# Shaping an antibody against UPF0250 protein H7Y16_07000

Target, UPF0250 protein H7Y16_07000 from Betaproteobacteria: MRCIRNSSKRSCVQERNGKPPEKEEPLATASLIDFPTAFPIKVMGRREGGFTKAVIEIVLRHAPDFAPGTIETRPSREGKYISLTATVNATSREQLDALYQELCDHPTVVMVL

Starting antibody Fv: VH: EVQLVESGGGLVQPGGSLRLSCAASGFTFSNYLIHWVRQAPGKGLEWVASIIARLEYTSYADSVKGRFTISADTSKNTAYLQMNSLRAEDTAVYYCARSLKNEFDYWGQGTLVTVSS VL: DIQMTQSPSSLSASVGDRVTITCRASQSISSYLAWYQQKPGKAPKLLIYSTSTLQSGVPSRFSGSRSGTDFTLTISSLQPEDFATYYCQQFRLTTATFGQGTKVEIK

H: and L: mark the antibody's heavy and light chains, and unprefixed residue numbers belong to the target. Numbering is sequential along each chain.

The starting design covers a helical face bearing Lys53, Ile56, Glu57 and Leu60, and the stretch from Pro64 to Ile71. All structures and outcomes here are computed predictions, not laboratory measurements.

## Mutant 1

Do H:Ser30 to Leu, H:Asn31 to Ser and H:Arg54 to Leu make the antibody stickier?

No, it is predicted to be far less sticky, with no reliable pose. H:Ser30 and H:Asn31 only graze Gly69, whereas H:Arg54 hydrogen-bonds to the Gly69 and Ile71 backbone. Leucine's side chain cannot, which may explain the loss. The starting design stays.

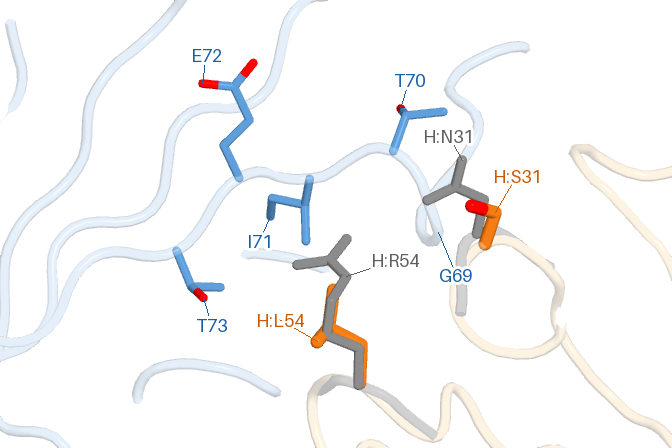
H:Arg54 to Leu and H:Asn31 to Ser, with old side chains gray, new ones orange and target residues Gly69 to Thr73 blue. The close-ups each come from a single predicted structure, whose polar contacts are dashed; the text counts only contacts that most of the models share.

## Mutant 2

Do H:Ile34 to Met, L:Arg92 to Asp and L:Leu93 to Gly affect binding?

They seem to: predicted binding weakens. Glycine gives up leucine's packing against Leu60 and Arg61, and the antibody sits differently, with both new light-chain residues brushing Lys42. Neither residue at H:34 makes a lasting contact.

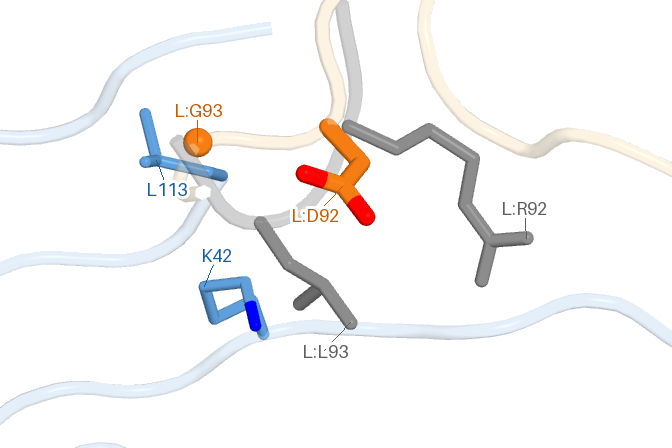
L:Leu93 to Gly and L:Arg92 to Asp near Lys42 and Leu113, with the old binder overlaid on the new pose.

## Mutant 3

What do H:Leu33 to Phe, H:Leu55 to Asn, H:Tyr57 to Phe and L:Leu93 to Ile do to binding?

They impair modelled binding. H:Phe57 lacks the hydroxyl that bonds to Glu57. Polar H:Asn55 leaves Ile56 and Ile71 for Thr52 and the Pro68 backbone, while H:Arg54 loses its Ile71 bond. H:Phe33 still meets Pro68, and L:Ile93 trades Leu60 for Glu57.

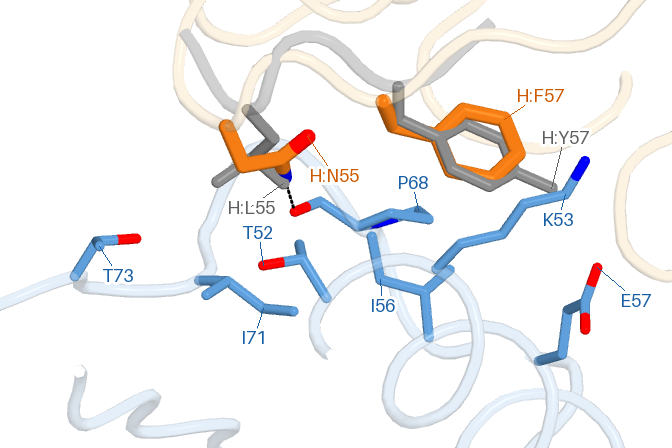
H:Leu55 to Asn and H:Tyr57 to Phe among Thr52, Ile56, Glu57, Pro68 and Ile71.

## Mutant 4

Does binding get better or worse with H:Ala53 to Pro, H:Asn102 to Arg, H:Glu103 to Tyr and L:Leu93 to Gly?

Far worse, by prediction. H:Arg102 gains bonds to the Leu60 and Pro64 backbone, but losses may outweigh them: L:Gly93 only skims Leu60, H:Leu55 leaves Ile71, and H:Tyr57 loses its Glu57 bond. H:Pro53 and H:Tyr103 make no stable contact.

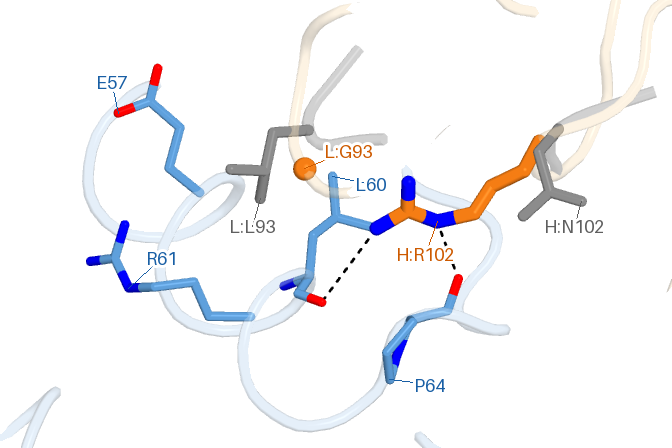
H:Asn102 to Arg and L:Leu93 to Gly near Leu60, Arg61 and Pro64.

## Mutant 5

Do H:Asn31 to Tyr, H:Leu100 to Trp and L:Tyr32 to Trp make the antibody stickier?

Yes, it is predicted to be stickier and becomes the best design so far. H:Trp100 extends packing from Ala67 to Thr70, and L:Trp32 from Pro64 to Asp65. The broader rings plausibly cover more surface, although H:Leu55 loses Ile71. H:Tyr31 still only grazes Gly69.

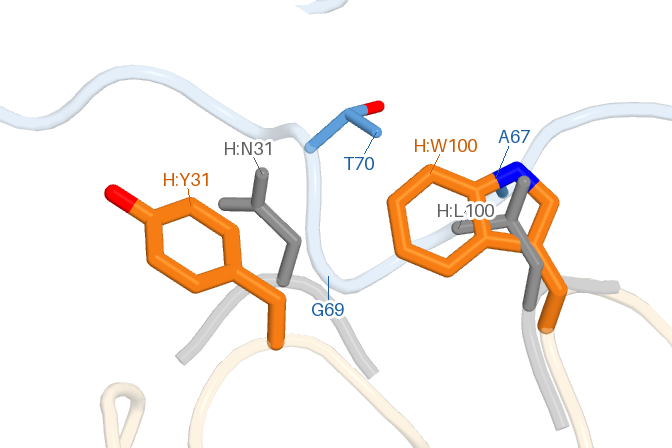
H:Leu100 to Trp and H:Asn31 to Tyr beside Ala67, Gly69 and Thr70.

## Mutant 6

Do L:Trp32 to Tyr, L:Arg92 to Lys and L:Leu93 to Arg affect binding?

They seem to: predicted binding improves, and all three carry forward. Restored L:Tyr32 keeps Pro64 and Asp65, so those contacts do not require tryptophan. L:Lys92 has no steady partner, and L:Arg93 lies against Arg61 despite their shared positive charge. These contacts do not explain the gain.

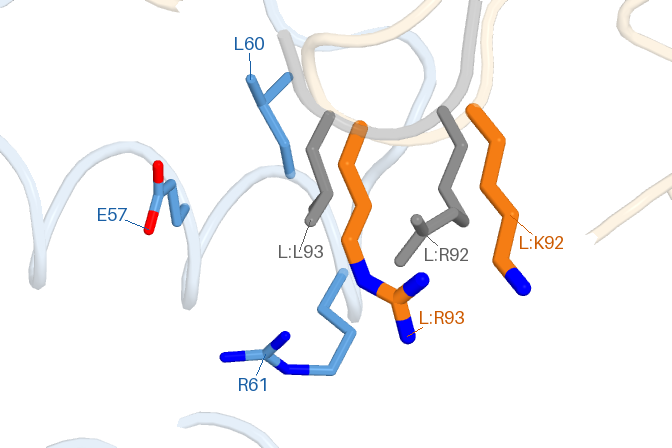
L:Leu93 to Arg and L:Arg92 to Lys with Glu57, Leu60 and Arg61.

## Mutant 7

What do H:Tyr31 to Leu, H:Leu55 to Met, H:Tyr57 to Ala and H:Thr58 to Val do to binding?

They severely impair predicted binding, and no dependable pose emerges. H:Tyr31 and H:Leu55 make only light contacts, and H:Thr58 bonds to Lys53 through its own backbone. Suspicion therefore falls on removing the H:Tyr57 ring from Lys53, Ile56 and Glu57.

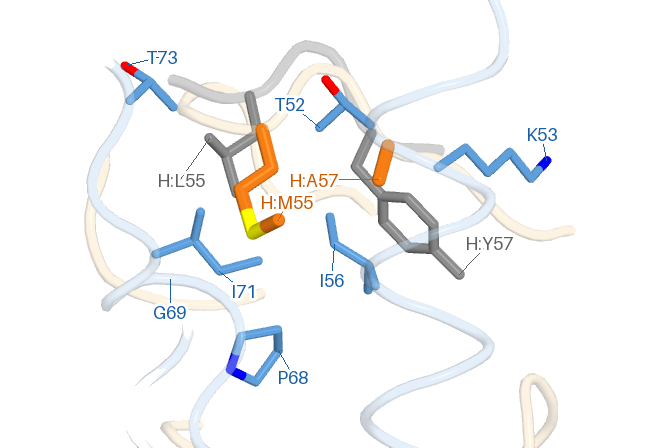
H:Tyr57 to Ala and H:Leu55 to Met, overlaid on the earlier pose near Lys53, Ile56 and Ile71.

## Mutant 8

Is binding better or worse with H:Tyr57 to Asp, H:Thr58 to Gln, L:Tyr32 to Asn and L:Arg93 to Trp?

Much worse, as modelled. The pose shifts, with L:Trp93 against Lys53 and Ile56. H:Asp57 forms a salt bridge with Lys53, and H:Gln58 keeps the backbone bond. These apparently cannot replace two tyrosines' packing: H:Asp57 leaves Ile56 and Glu57, and L:Asn32 releases Pro64 and Asp65.

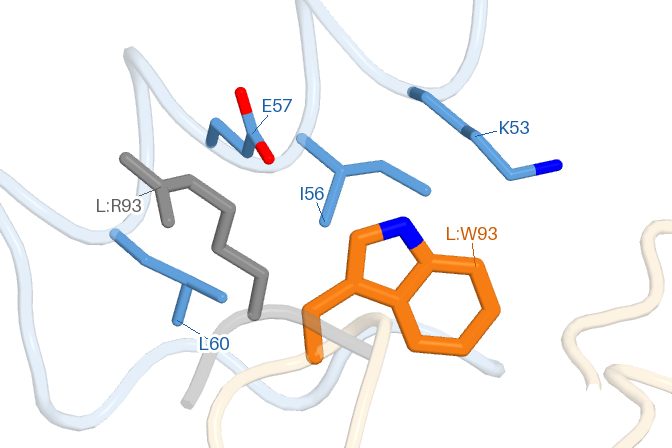
L:Arg93 to Trp near Lys53 and Ile56, with the old binder overlaid on the new pose.

## Mutant 9

Do H:Ile52 to Val, H:Tyr57 to Ala and L:Thr94 to Tyr make the antibody stickier?

No, it is expected to be far less sticky. In a shifted pose, L:Tyr94 reaches beyond Glu57 to Ile56 and Leu60. However, H:Val52 loses Gly69 and H:Ala57 scarcely reaches Ile56, suggesting that the new ring cannot compensate for the trimmed side chains.

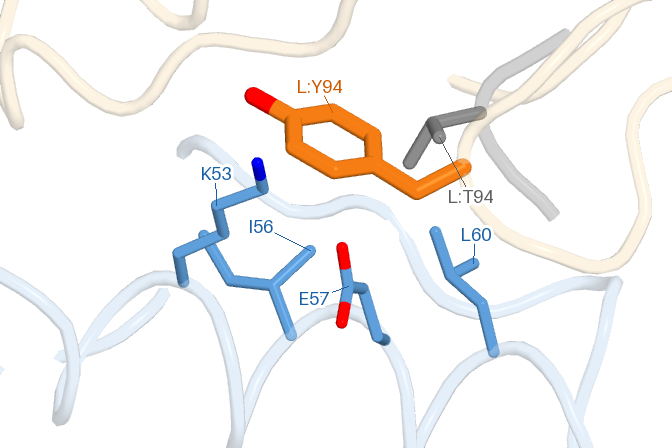
L:Thr94 to Tyr beside Ile56, Glu57 and Leu60.

## Mutant 10

Do H:Arg54 to Ser, L:Tyr32 to Met and L:Arg93 to Glu affect binding?

They seem to: predicted binding weakens sharply, leaving the pose uncertain. Glutamate might have complemented Arg61, but serine is probably too short to reproduce arginine's bonds to Gly69 and Ile71. Methionine also removes the ring against Pro64 and Asp65.

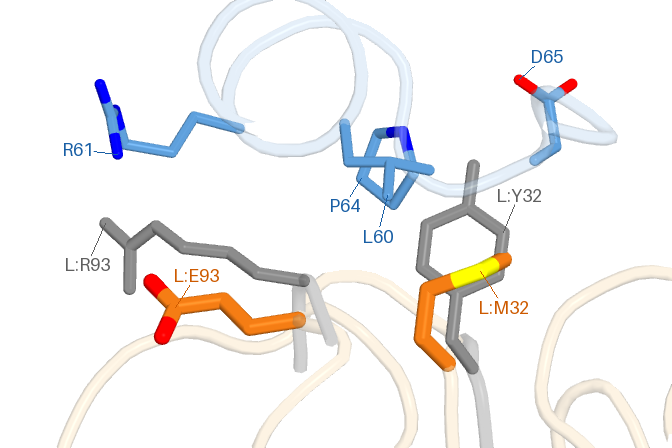
L:Tyr32 to Met and L:Arg93 to Glu with Arg61, Pro64 and Asp65.

## Mutant 11

What do H:Tyr31 to Arg, H:Leu55 to Val and L:Thr94 to Arg do to binding?

They greatly impair computed binding. L:Arg94 gains a salt bridge to Glu57 but approaches positive Lys53, which may cancel the benefit. H:Val55 settles against Thr52, and H:Arg31 remains peripheral. The contacts leave so large a drop unexplained.

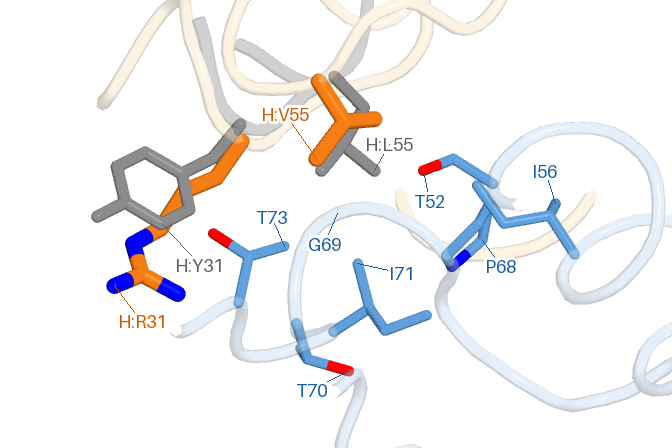
H:Leu55 to Val and H:Tyr31 to Arg near Thr52, Gly69 and Thr70.

## Mutant 12

Does binding get better or worse with H:Tyr31 to His, H:Ile52 to Val, H:Asn102 to Asp and L:Thr94 to Ile?

Far worse, by prediction, with no convincing pose. H:Asn102 bonds to the Pro64 backbone, and aspartate's side chain cannot donate such a hydrogen bond. Altered packing at H:52 (Pro68, Gly69) or L:94 (Glu57) could also contribute.

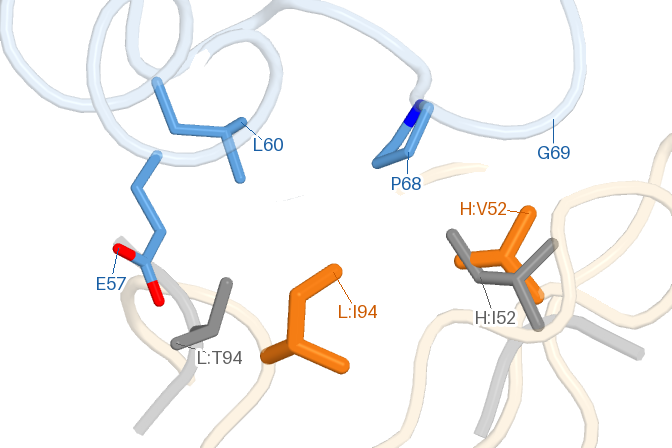
L:Thr94 to Ile and H:Ile52 to Val with Glu57, Pro68 and Gly69.

## Mutant 13

Do H:Arg54 to Asn, H:Tyr57 to Ile and H:Asn102 to Ser make the antibody stickier?

No, it is predicted to be much less sticky and cannot be placed reliably. Smaller side chains probably weaken three attachments at once: the bonds to Gly69 and Ile71, the packing around Ile56, and the bond to Pro64.

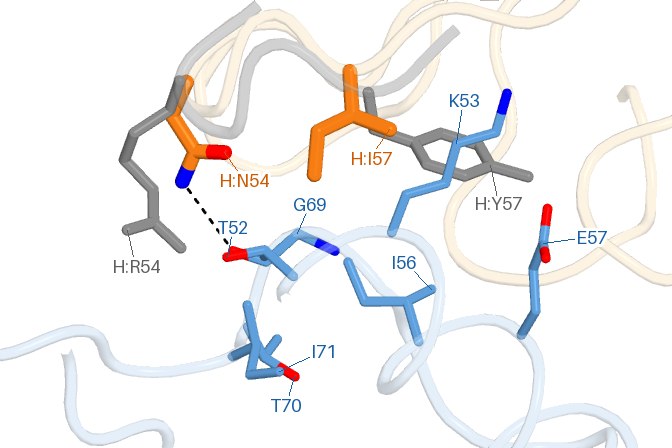
H:Tyr57 to Ile and H:Arg54 to Asn with Lys53, Ile56, Glu57, Gly69 and Ile71.

## Mutant 14

Do H:Leu33 to Gln, L:Tyr32 to Arg and L:Arg93 to Thr affect binding?

They seem to: modelled binding weakens. H:Gln33 keeps Pro68 and L:Arg32 keeps Pro64 and Asp65, though these more polar side chains may suit proline rings less well. L:Thr93 loses Arg61, and H:Asn102 loses its Pro64 bond.

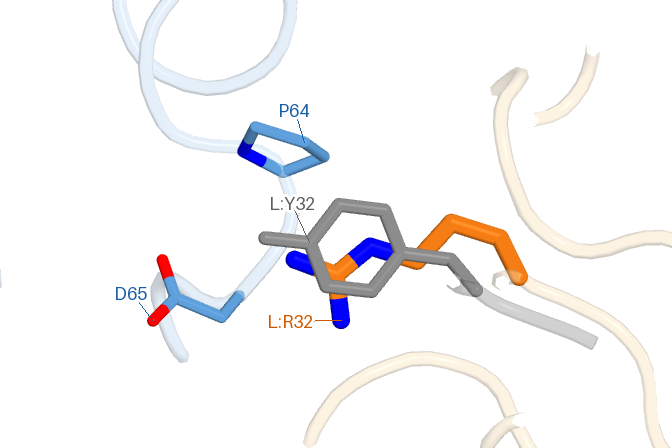
L:Tyr32 to Arg beside Pro64 and Asp65.

## Mutant 15

What do H:Leu33 to Tyr, H:Lys101 to Arg, H:Asn102 to Arg and L:Phe91 to Tyr do to binding?

They enhance predicted binding, replacing mutant 6 as the best design so far. H:Arg101 adds a bond to the Asp65 backbone, while H:Arg102 keeps the Pro64 bond and reaches Leu60. Long hydrogen-bond donors seem to suit this loop, though no mutation is tested alone. H:Tyr33 retains Pro68, and L:Tyr91 brushes Pro64. Elsewhere, H:Leu55 gains packing with Pro68 and Ile71, and H:Trp100 with Gly69.

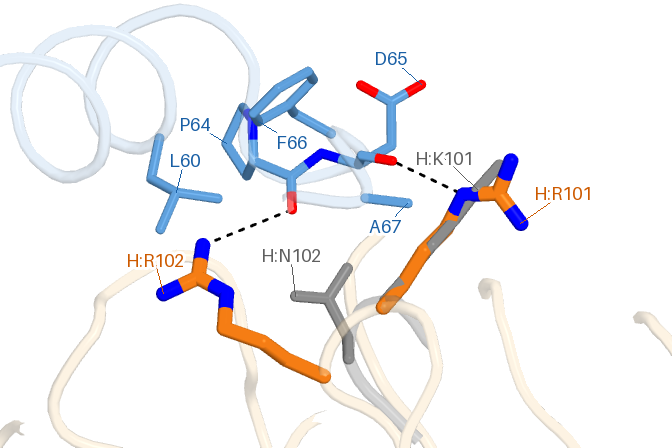
H:Lys101 to Arg and H:Asn102 to Arg beside Leu60, Pro64, Asp65 and Ala67.

## Mutant 16

Is binding better or worse with H:Tyr33 to Phe, H:Leu55 to Val, H:Thr58 to Val and L:Tyr91 to His?

Worse, according to the prediction. Shorter H:Val55 keeps Ile56 and Ile71 but loses Pro68, and H:Trp100 loses Gly69. The other mutated positions retain their contacts, so thinner packing is a plausible cause.

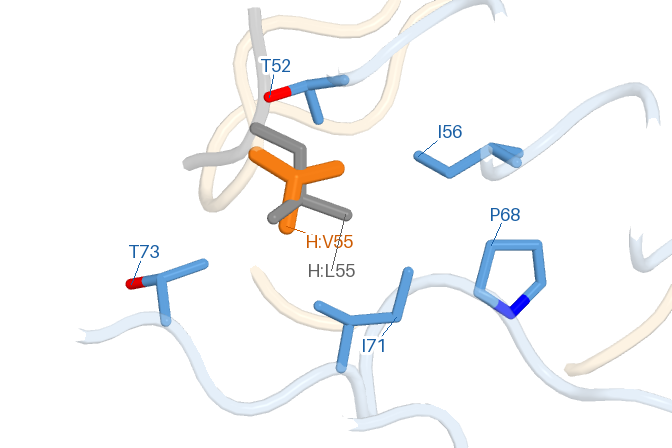
H:Leu55 to Val among Ile56, Pro68 and Ile71.

## Mutant 17

Do H:Ile52 to Phe, H:Thr58 to Gln and H:Ser59 to Gly make the antibody stickier?

No, far less sticky, as computed. H:Phe52 adds Gly69 to its Pro68 contact, but its bulk may displace neighbours. Despite some new contacts, H:Leu55 loses Pro68, H:Tyr57 its Glu57 bond, and H:Arg102 its Leu60 packing. H:Gln58 drops the Lys53 bond, and H:Gly59 no longer brushes that residue.

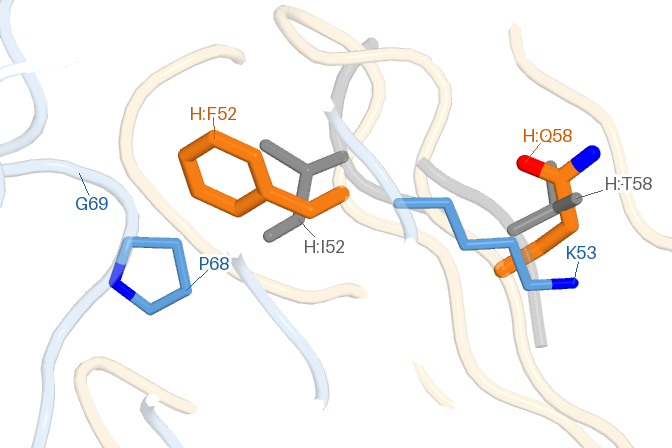
H:Ile52 to Phe and H:Thr58 to Gln with Lys53, Pro68 and Gly69.

## Mutant 18

Do H:Tyr31 to Leu, H:Tyr33 to Arg and H:Thr58 to Lys affect binding?

They seem to: predicted binding weakens greatly, with no trustworthy pose. H:Tyr31 has little contact to lose. Arginine replaces the ring against nonpolar Pro68, and lysine adds positive charge at a position beside Lys53. Either could be unfavourable.

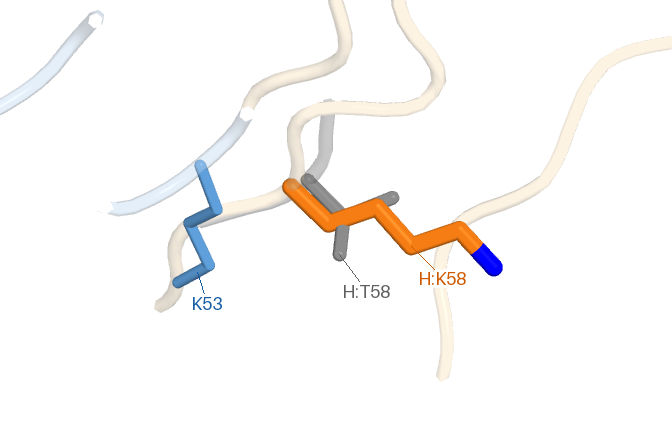
H:Thr58 to Lys near Lys53, overlaid on the earlier pose.

## What this target wants

The best design overall is mutant 15, predicted to bind far better than the start: VH: EVQLVESGGGLVQPGGSLRLSCAASGFTFSYYYIHWVRQAPGKGLEWVASIIARLEYTSYADSVKGRFTISADTSKNTAYLQMNSLRAEDTAVYYCARSWRREFDYWGQGTLVTVSS VL: DIQMTQSPSSLSASVGDRVTITCRASQSISSYLAWYQQKPGKAPKLLIYSTSTLQSGVPSRFSGSRSGTDFTLTISSLQPEDFATYYCQQYKRTTATFGQGTKVEIK

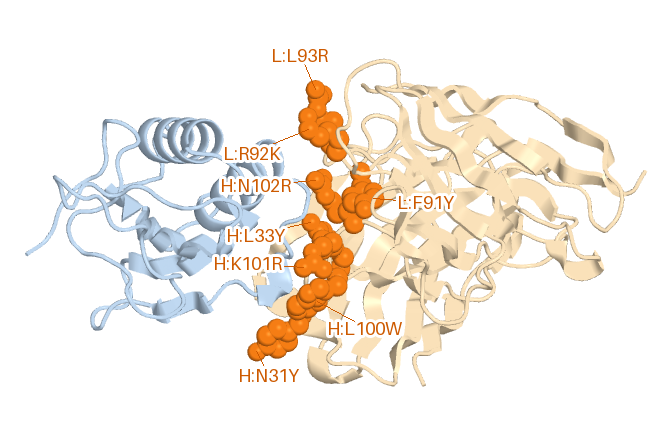
The final complex, with the target pale blue, the binder pale orange and side chains that differ from the start as orange spheres.

The retained changes are H:Tyr31, H:Tyr33, H:Trp100, H:Arg101, H:Arg102, L:Tyr91, L:Lys92 and L:Arg93. They arrive in groups, so individual contributions are inferred.

The predictions favour long hydrogen-bond donors facing the target's backbone: H:Arg54 at Gly69 and Ile71, H:Arg101 at Asp65, and H:Arg102 at Pro64. They favour rings for packing, with H:Tyr33 on Pro68, H:Trp100 over Ala67, Gly69 and Thr70, and L:Tyr32 joining L:Lys92 at Pro64. Along the helix, H:Tyr57 supplies both a ring and a hydroxyl for Glu57, while the H:Thr58 backbone holds Lys53. Medium-sized hydrophobic residues, H:Ile52 and H:Leu55, complete the fit around Pro68.

The predictions disfavour every combination tried that replaces H:Arg54 or H:Tyr57, changes H:Ile52, H:Leu55, H:Thr58 or L:Thr94, or puts glycine at L:93. New salt bridges do not rescue the mutants that gain them, so the predictions favour preserving backbone bonds and close packing first.